The starting design is a 123-residue nanobody modelled against a DUF4926 domain-containing protein from Eikenella corrodens. The effects described here are expectations from predicted structures and may not reflect real binding.

Target sequence: MPYQLLAVVELIRDIPEHHLPAGARGVIVDIYGQDKYEVEFVGENGETLALLALNGQTDFKQPGKLGKAS

Starting binder: QVQLVESGGGLVQAGGSLRLSCAASGRTFGIAAMAWFRQAPGKEREFVAAVAASGKTNYADSVKGRFTISRDNAKNTVFLQMNSLKPEDTAVYYCAALVVFLLPTSGGSKRYWGQGTQVTVSS

Predicted structure:
């Protein structure tokens, strides 16, 4: 399933060179096609921590259902 | 916890220009992107433009080349410069802010909306 602009995504692997652990959340800010996306990771003060070209099949997933009541 | 206030709407002749502003206040840390959406009567709300914290911008095809989004990160304010306006651009324009926390323990993501500002383009 393709991701859309401004979708929130969650890493499924560490990216150590950018100090991003699995589970870190980012936002899709561009779509290149063929499962390639530009993903922005933002710190608590609104600063851009990383802006990375990532693969939607291998690098991230839809985030977990945080706060969902059963 | 984020309040968004739009301004700058009004009535304008086709071919004219308007500049919309949206100021975010409250707990504005973690805003990853700000965007404009619009909704014409009887239609669904549609994406217009977005700007990420990094400055990366994106536009709906229908407004490319005519509209420009920009962001003043220091003031948590986003602008939409609308040039070469057409009657088809008539809509209520909504500002949106997307808050994303890097880690789940810091909180979840949330999208906030302003009250909207009317733009009317006469032929």
């Amino acid at each position: 399933m393709p991701y859309q602009l401004l979708a929130v995504v969650e890493l499924i692997r560490d990216i150590p060179e950018h100090h991003l652990p699995a589970g870190a959340r980012g936002v899709i800010v561009d779509i290149y096609g063929q499962d390639k996306y530009e993903v922005e990771f933002v710190g608590e003060n609104g600063e851009t921590l990383a802006l990375l070209a990532l693969n939607g099949q291998t690098d991230f997933k839809q985030p977990g259902k945080l706060g969902k009541a059963s | 916890q984020v309040q968004l206030v739009e301004s700058g709407g009004g009535l304008v002749q086709a071919g004219g220009s308007l500049r919309l502003s949206c100021a975010a206040s409250g707990r504005t840390f973690g805003i990853a992107a700000m965007a404009w959406f619009r909704q014409a009567p009887g239609k669904e709300r549609e994406f217009v433009a977005a700007v990420a914290a990094s400055g990366k911008t994106n536009y709906a095809d229908s407004v490319k080349g005519r509209f420009t989004i920009s962001r003043d990160n220091a003031k948590n304010t986003v602008f939409l410069q609308m040039n070469s306006l057409k009657p088809e651009d008539t809509a209520v324009y909504y500002c949106a802010a997307l808050v994303v926390f890097l880690l789940p323990t810091s909180g979840g993501s949330k999208r906030y909306w302003g009250q909207g500002t009317q733009v009317t383009v006469s032929s």

Numbering is sequential along each chain. In CDR3, the binder's Leu98 and Val100 cover a hydrophobic patch around target Val8 and Val27, while Leu102 and Gly107 hydrogen-bond through their backbones to target Arg25. In CDR2, Ala50 touches target Leu6, Ser54 hydrogen-bonds to Glu40, and Lys56 forms a salt bridge with Asp30.

## Mutant 1

G30R+L102F+G108L is introduced into the starting design, and the predicted outcome is a large decline in binding. The model cannot place this mutant reliably. Binder Leu102 had contacted target Ala24, Phe41 and Leu49, while both glycines only grazed the surface. All three residues grow, and their effects cannot be separated.

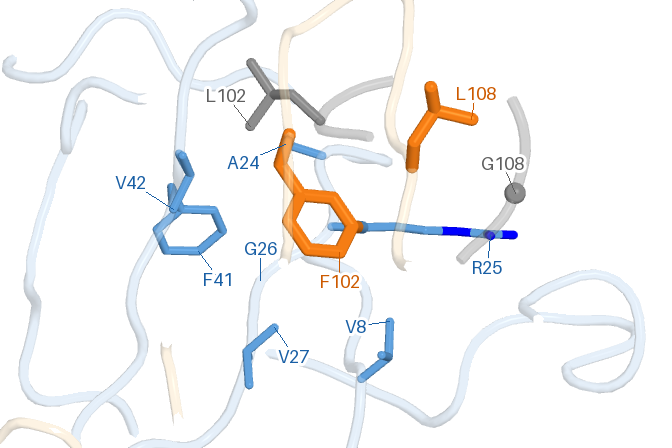
L102F and G108L near target Ala24, Arg25 and Phe41, with old side chains in gray, new ones in orange and target residues in blue. Throughout, dashed lines are the polar contacts of just the one model drawn; some don't hold up in repeat predictions, and the text doesn't count them.

## Mutant 2

With A50W+S54N+G108A, the binder is predicted to bind far more tightly. Trp50 extends the alanine's contact with target Leu6 to Leu5 and Val29, plausibly burying more hydrophobic surface. Asn54 keeps hydrogen bonding to target Glu40 but releases Thr48, and Ala108 touches Pro63. The credit cannot be divided from this comparison. All three substitutions are carried forward as the best design so far.

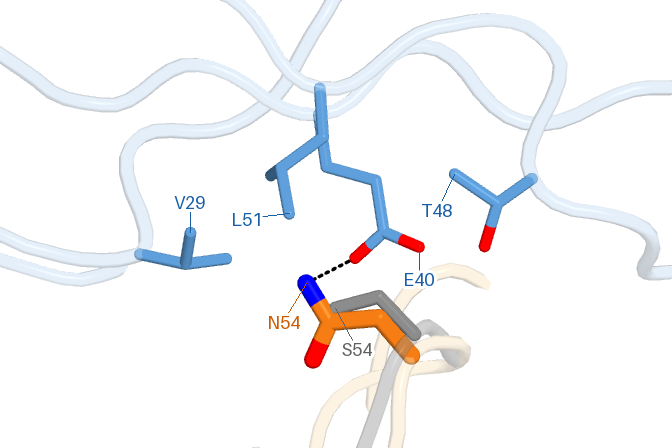
S54N beside target Val29, Glu40, Thr48 and Leu51.

## Mutant 3

N58M+L102Y+P104E is expected to leave affinity about the same. Met58 settles against target Leu5, Tyr102 adds Leu20 and Ala24 to the leucine's contacts, and Glu104 trades contact with Gly23 for a backbone hydrogen bond to Arg25. The added contacts bring no evident net benefit, and the substitutions are not kept.

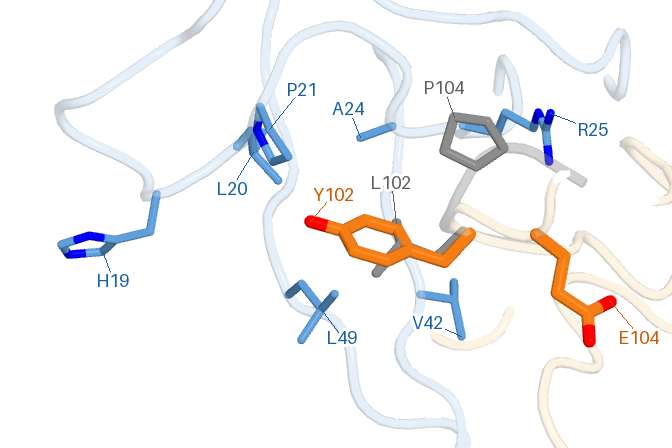
L102Y and P104E near target Leu20, Ala24, Arg25 and Leu49.

## Mutant 4

The substitution F101P yields a predicted improvement in binding. Proline preserves the phenylalanine's backbone hydrogen bond to target Arg25, while binder Leu102 gains contact with target Leu20, and Leu103 with Ala24. Proline restricts backbone rotation and may hold CDR3 in a shape that seats these neighbors. F101P joins the best design so far.

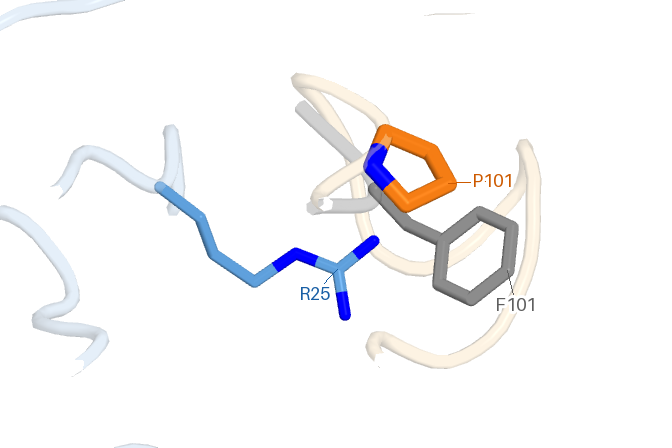
F101P beside target Arg25.

## Mutant 5

With N54G, the modelled binder holds the target about as tightly. Glycine loses the asparagine's side-chain hydrogen bond and packing with target Glu40 but retains the backbone hydrogen bond. The side chain therefore seems to contribute little, though Asn54 stays in the design.

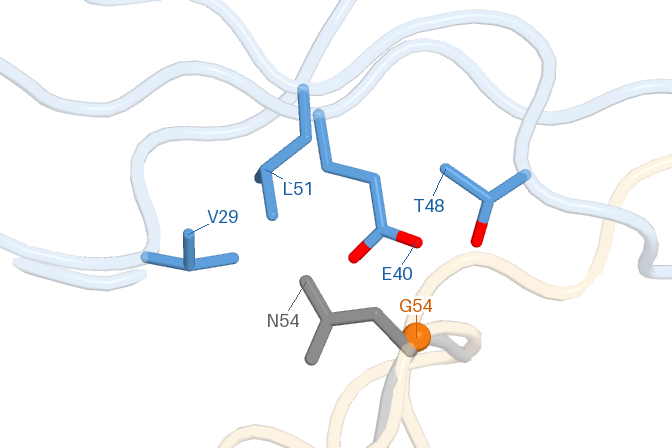
N54G near target Glu40, Thr48 and Leu51.

## Mutant 6

A53R is expected to lower affinity. Arginine keeps the alanine's contact with target Val42, reaches Glu40 and Gly46, and hydrogen-bonds to the Gly46 backbone. However, binder Asn54 loses its side-chain bond to Glu40, and Leu102 leaves target Leu20. The long side chain may disturb the surrounding fit more than its new contacts repay.

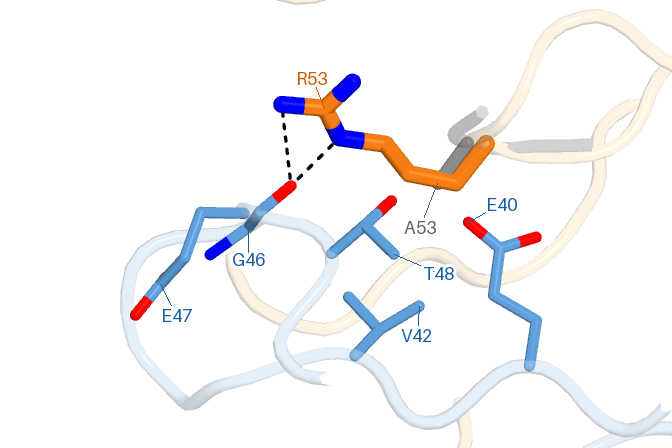
A53R among target Glu40, Val42 and Gly46.

## Mutant 7

For A53N+V100A+G107N, the computed outcome is a steep decline, and no dependable binding arrangement emerges. Previously, Ala53 touched target Val42, Val100 covered Val8, Arg25 and Val27, and Gly107 bonded to Arg25. Lost hydrophobic coverage or crowding at either small residue could be responsible.

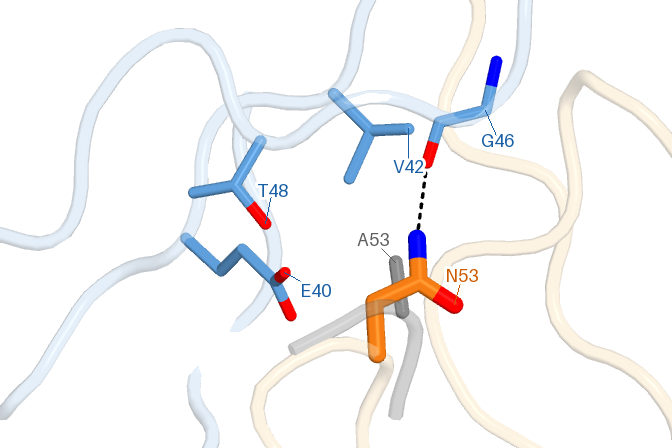
A53N near target Glu40, Val42 and Thr48.

## Mutant 8

With K56F+L98Y+A108W, the binder is predicted to bind much less tightly. Phe56 still touches target Val29 but cannot form the lysine's salt bridge with Asp30. Tyr98 keeps target Leu6 and loses Val8 and Val27. Trp108 reaches target Leu66 and Lys68, which apparently does not offset the losses.

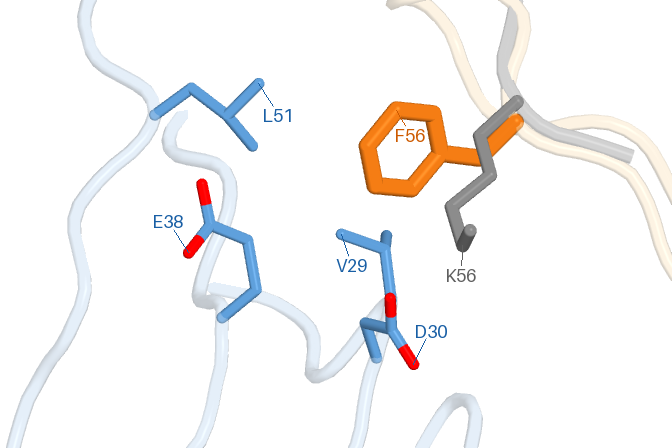
K56F near target Val29, Asp30 and Glu38.

## Mutant 9

G30P+L98F+L102F is expected to reduce affinity. Pro30, like glycine, only skims the target, and Phe102 keeps the leucine's contacts while adding Pro21. Phe98 loses target Val8 and Val27, as Tyr98 did. This suggests that a flat ring fits the patch less well than branched leucine, although neither aromatic substitution is tested alone.

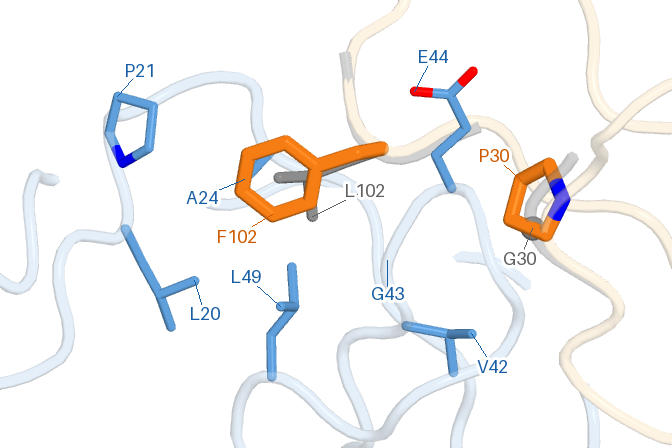
L102F and G30P, with target Leu20, Pro21, Val42 and Gly43.

## Mutant 10

S109G is introduced, and the predicted outcome is a decline in binding. Serine rested against target Val8, whereas glycine only brushes Arg25 and the C-terminal residues. Binder Val100 also loses contact with Arg25. Even this small side chain may help to brace CDR3.

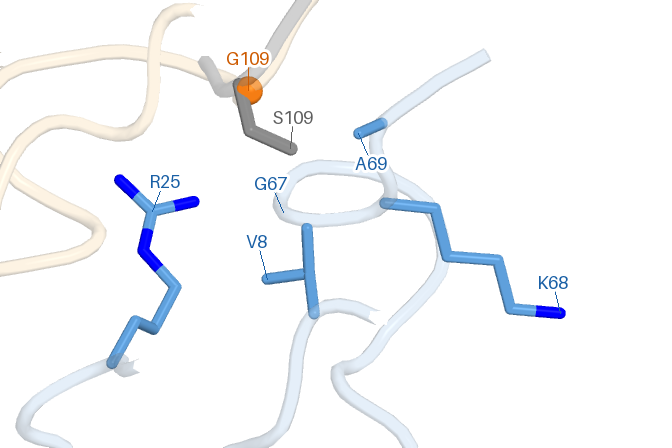
S109G near target Val8, Arg25 and Lys68.

## Mutant 11

With G107T, the modelled binder holds the target far less tightly. The glycine's backbone hydrogen bond to target Arg25 disappears, threonine makes no lasting contact, and binder Leu102 leaves target Leu20. The loop may need a backbone conformation that glycine adopts most easily, which would also fit the decline of the mutant containing G107N.

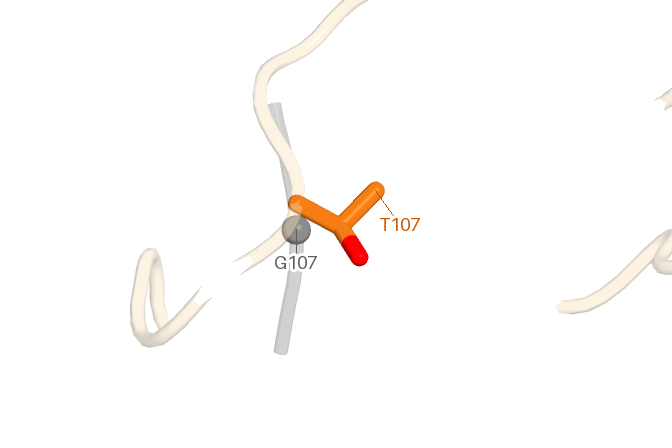
G107T, with no target residue close enough to be drawn.

## Mutant 12

A32T+A53F+V100N is expected to lower affinity sharply, and the model finds no trustworthy placement. Ala32 had touched target Val27 and Ala53 had touched Val42, so larger residues may crowd these spots. Asn100 also puts a polar amide where valine covered hydrophobic surface. Any of these could contribute.

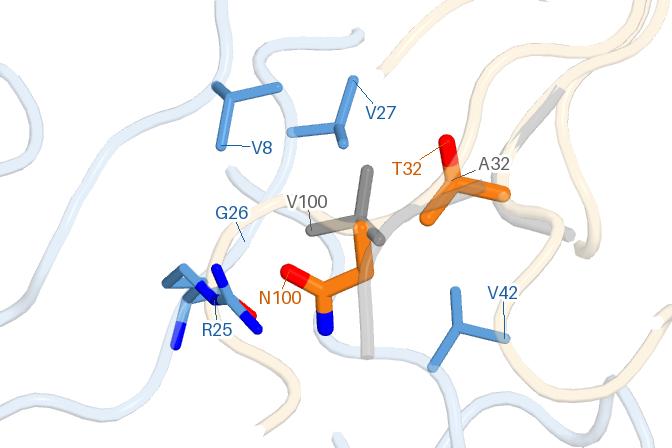
V100N and A32T laid onto the earlier design's pose, near target Val8, Val27 and Val42.

## Mutant 13

For K110R, the predicted outcome is essentially no change. Lysine had no persistent target contact, and arginine keeps the positive charge while touching target Ala69. This peripheral contact seems to matter little, and Lys110 is retained.

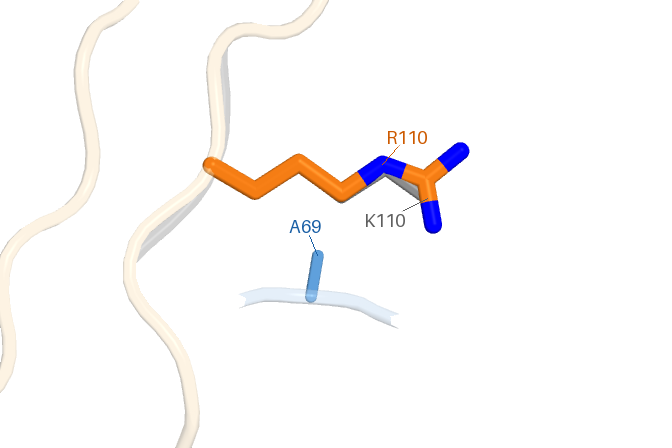
K110R beside target Ala69.

## Mutant 14

With W50A+A53G+V100I, the binder is predicted to bind far more weakly. It shifts on the target, and Ala50 keeps only Leu6 of the tryptophan's partners. Gly53 exchanges contact with target Val42 for a backbone hydrogen bond to Glu40, while Ile100 retains the valine's contacts. Reduced hydrophobic packing in CDR2 is a plausible cause.

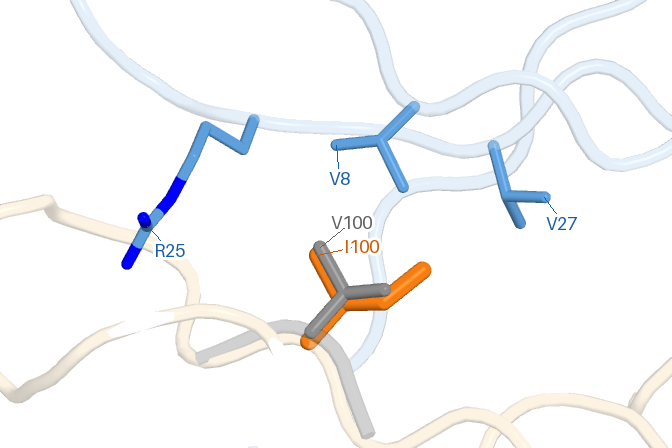
V100I against target Val8, Arg25 and Val27.

## Mutant 15

G30S+A52F+L103W is expected to weaken binding greatly. Ser30 gains a hydrogen bond to the backbone of target Gly43, and Trp103 adds contact with Pro21. Phe52 presses on target Leu6, Val27 and Val29, where alanine made only glancing contact. Binder Trp50 loses Val29 and Ala33 loses Leu6, so the new ring may be competing for surface already covered.

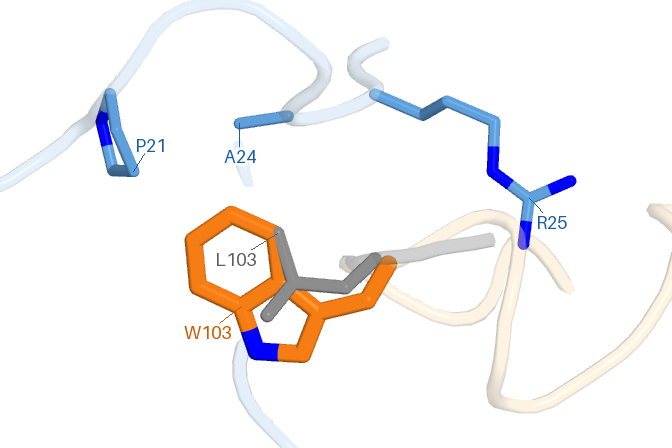
L103W near target Pro21, Ala24 and Arg25.

## Mutant 16

N54I+K56H+P101Q produces a large predicted decline. Ile54 keeps its backbone bond to target Glu40 and touches Thr48, but cannot make the side-chain bond. His56 loses the Asp30 salt bridge, and Gln101 loses the backbone bond to Arg25. Because N54G was tolerated, positions 56 and 101 are the likelier causes, though isoleucine could carry its own cost.

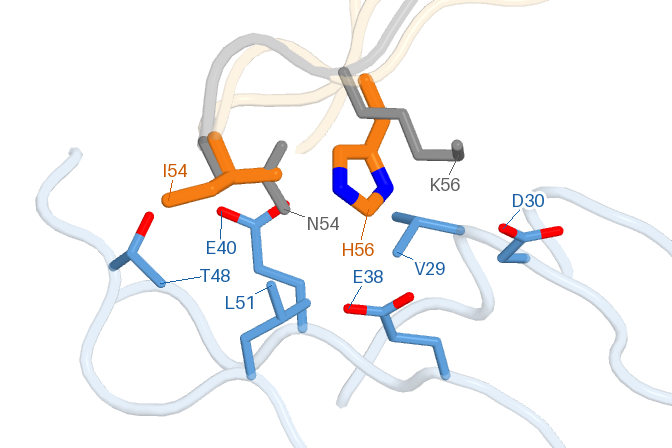
N54I and K56H near target Val29, Asp30, Glu40 and Thr48.

## Mutant 17

With W50A alone, the binder is predicted to bind less tightly. Alanine keeps target Leu6 but gives up Leu5 and Val29. Binder Asn58 and Ala52 pick up these contacts, apparently without compensating, while Ala32 moves from target Val27 to Val42 and Ala33 loses Leu6. This reversion isolates a contribution from Trp50, which remains in place.

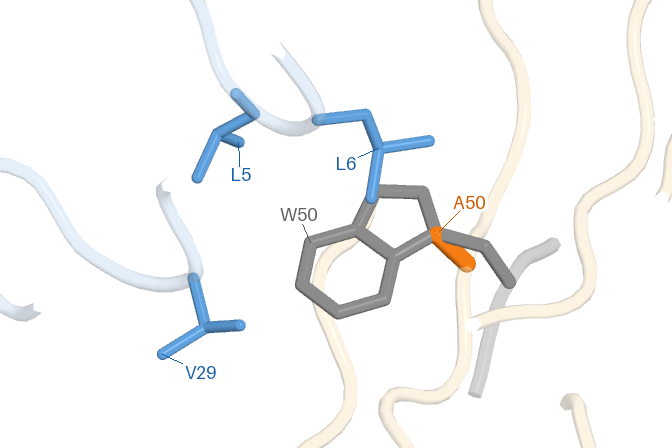
W50A beside target Leu5, Leu6 and Val29.

## What the predictions favor

The best design overall is mutant 4, carrying A50W+S54N+F101P+G108A. It is predicted to bind far more tightly than the starting design, with a confidently modelled interface.

Final binder: QVQLVESGGGLVQAGGSLRLSCAASGRTFGIAAMAWFRQAPGKEREFVAWVAANGKTNYADSVKGRFTISRDNAKNTVFLQMNSLKPEDTAVYYCAALVVPLLPTSGASKRYWGQGTQVTVSS

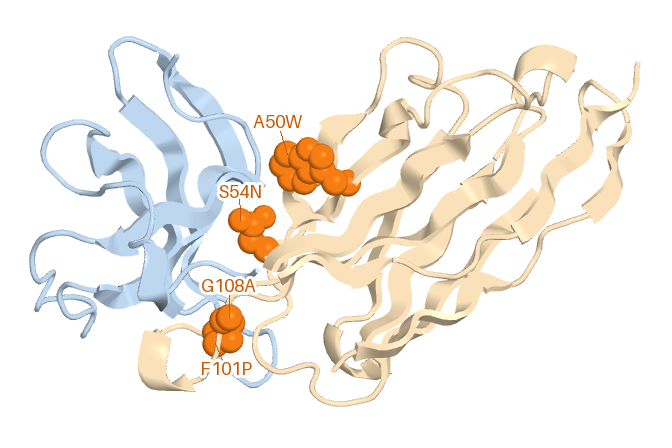
The final complex, with the target in pale blue, the binder in pale orange and side chains that differ from the start as orange spheres.

The predictions favor a binder that covers the target's hydrophobic strand surface: tryptophan at binder position 50 over Leu5, Leu6 and Val29, and branched aliphatic residues at 98 and 100 over Val8 and Val27. Pro101 and Gly107 appear to shape CDR3 for backbone hydrogen bonds to target Arg25, with Ser109 supporting the loop at Val8. Leu102 lies against target Leu20, Ala24, Phe41 and Leu49, where there seems to be room for a ring. A positive charge at binder position 56 complements target Asp30, although that evidence comes only from combined substitutions.

Binder positions 54 and 110 tolerate the single substitutions tried. The predictions argue against a long side chain at 53, replacing Gly107 or removing the side chain at 109, and more tentatively against aromatic residues at 52 and 98 or alanine or a polar residue at 100. Extra contacts alone do not improve predicted binding, particularly when they displace existing ones.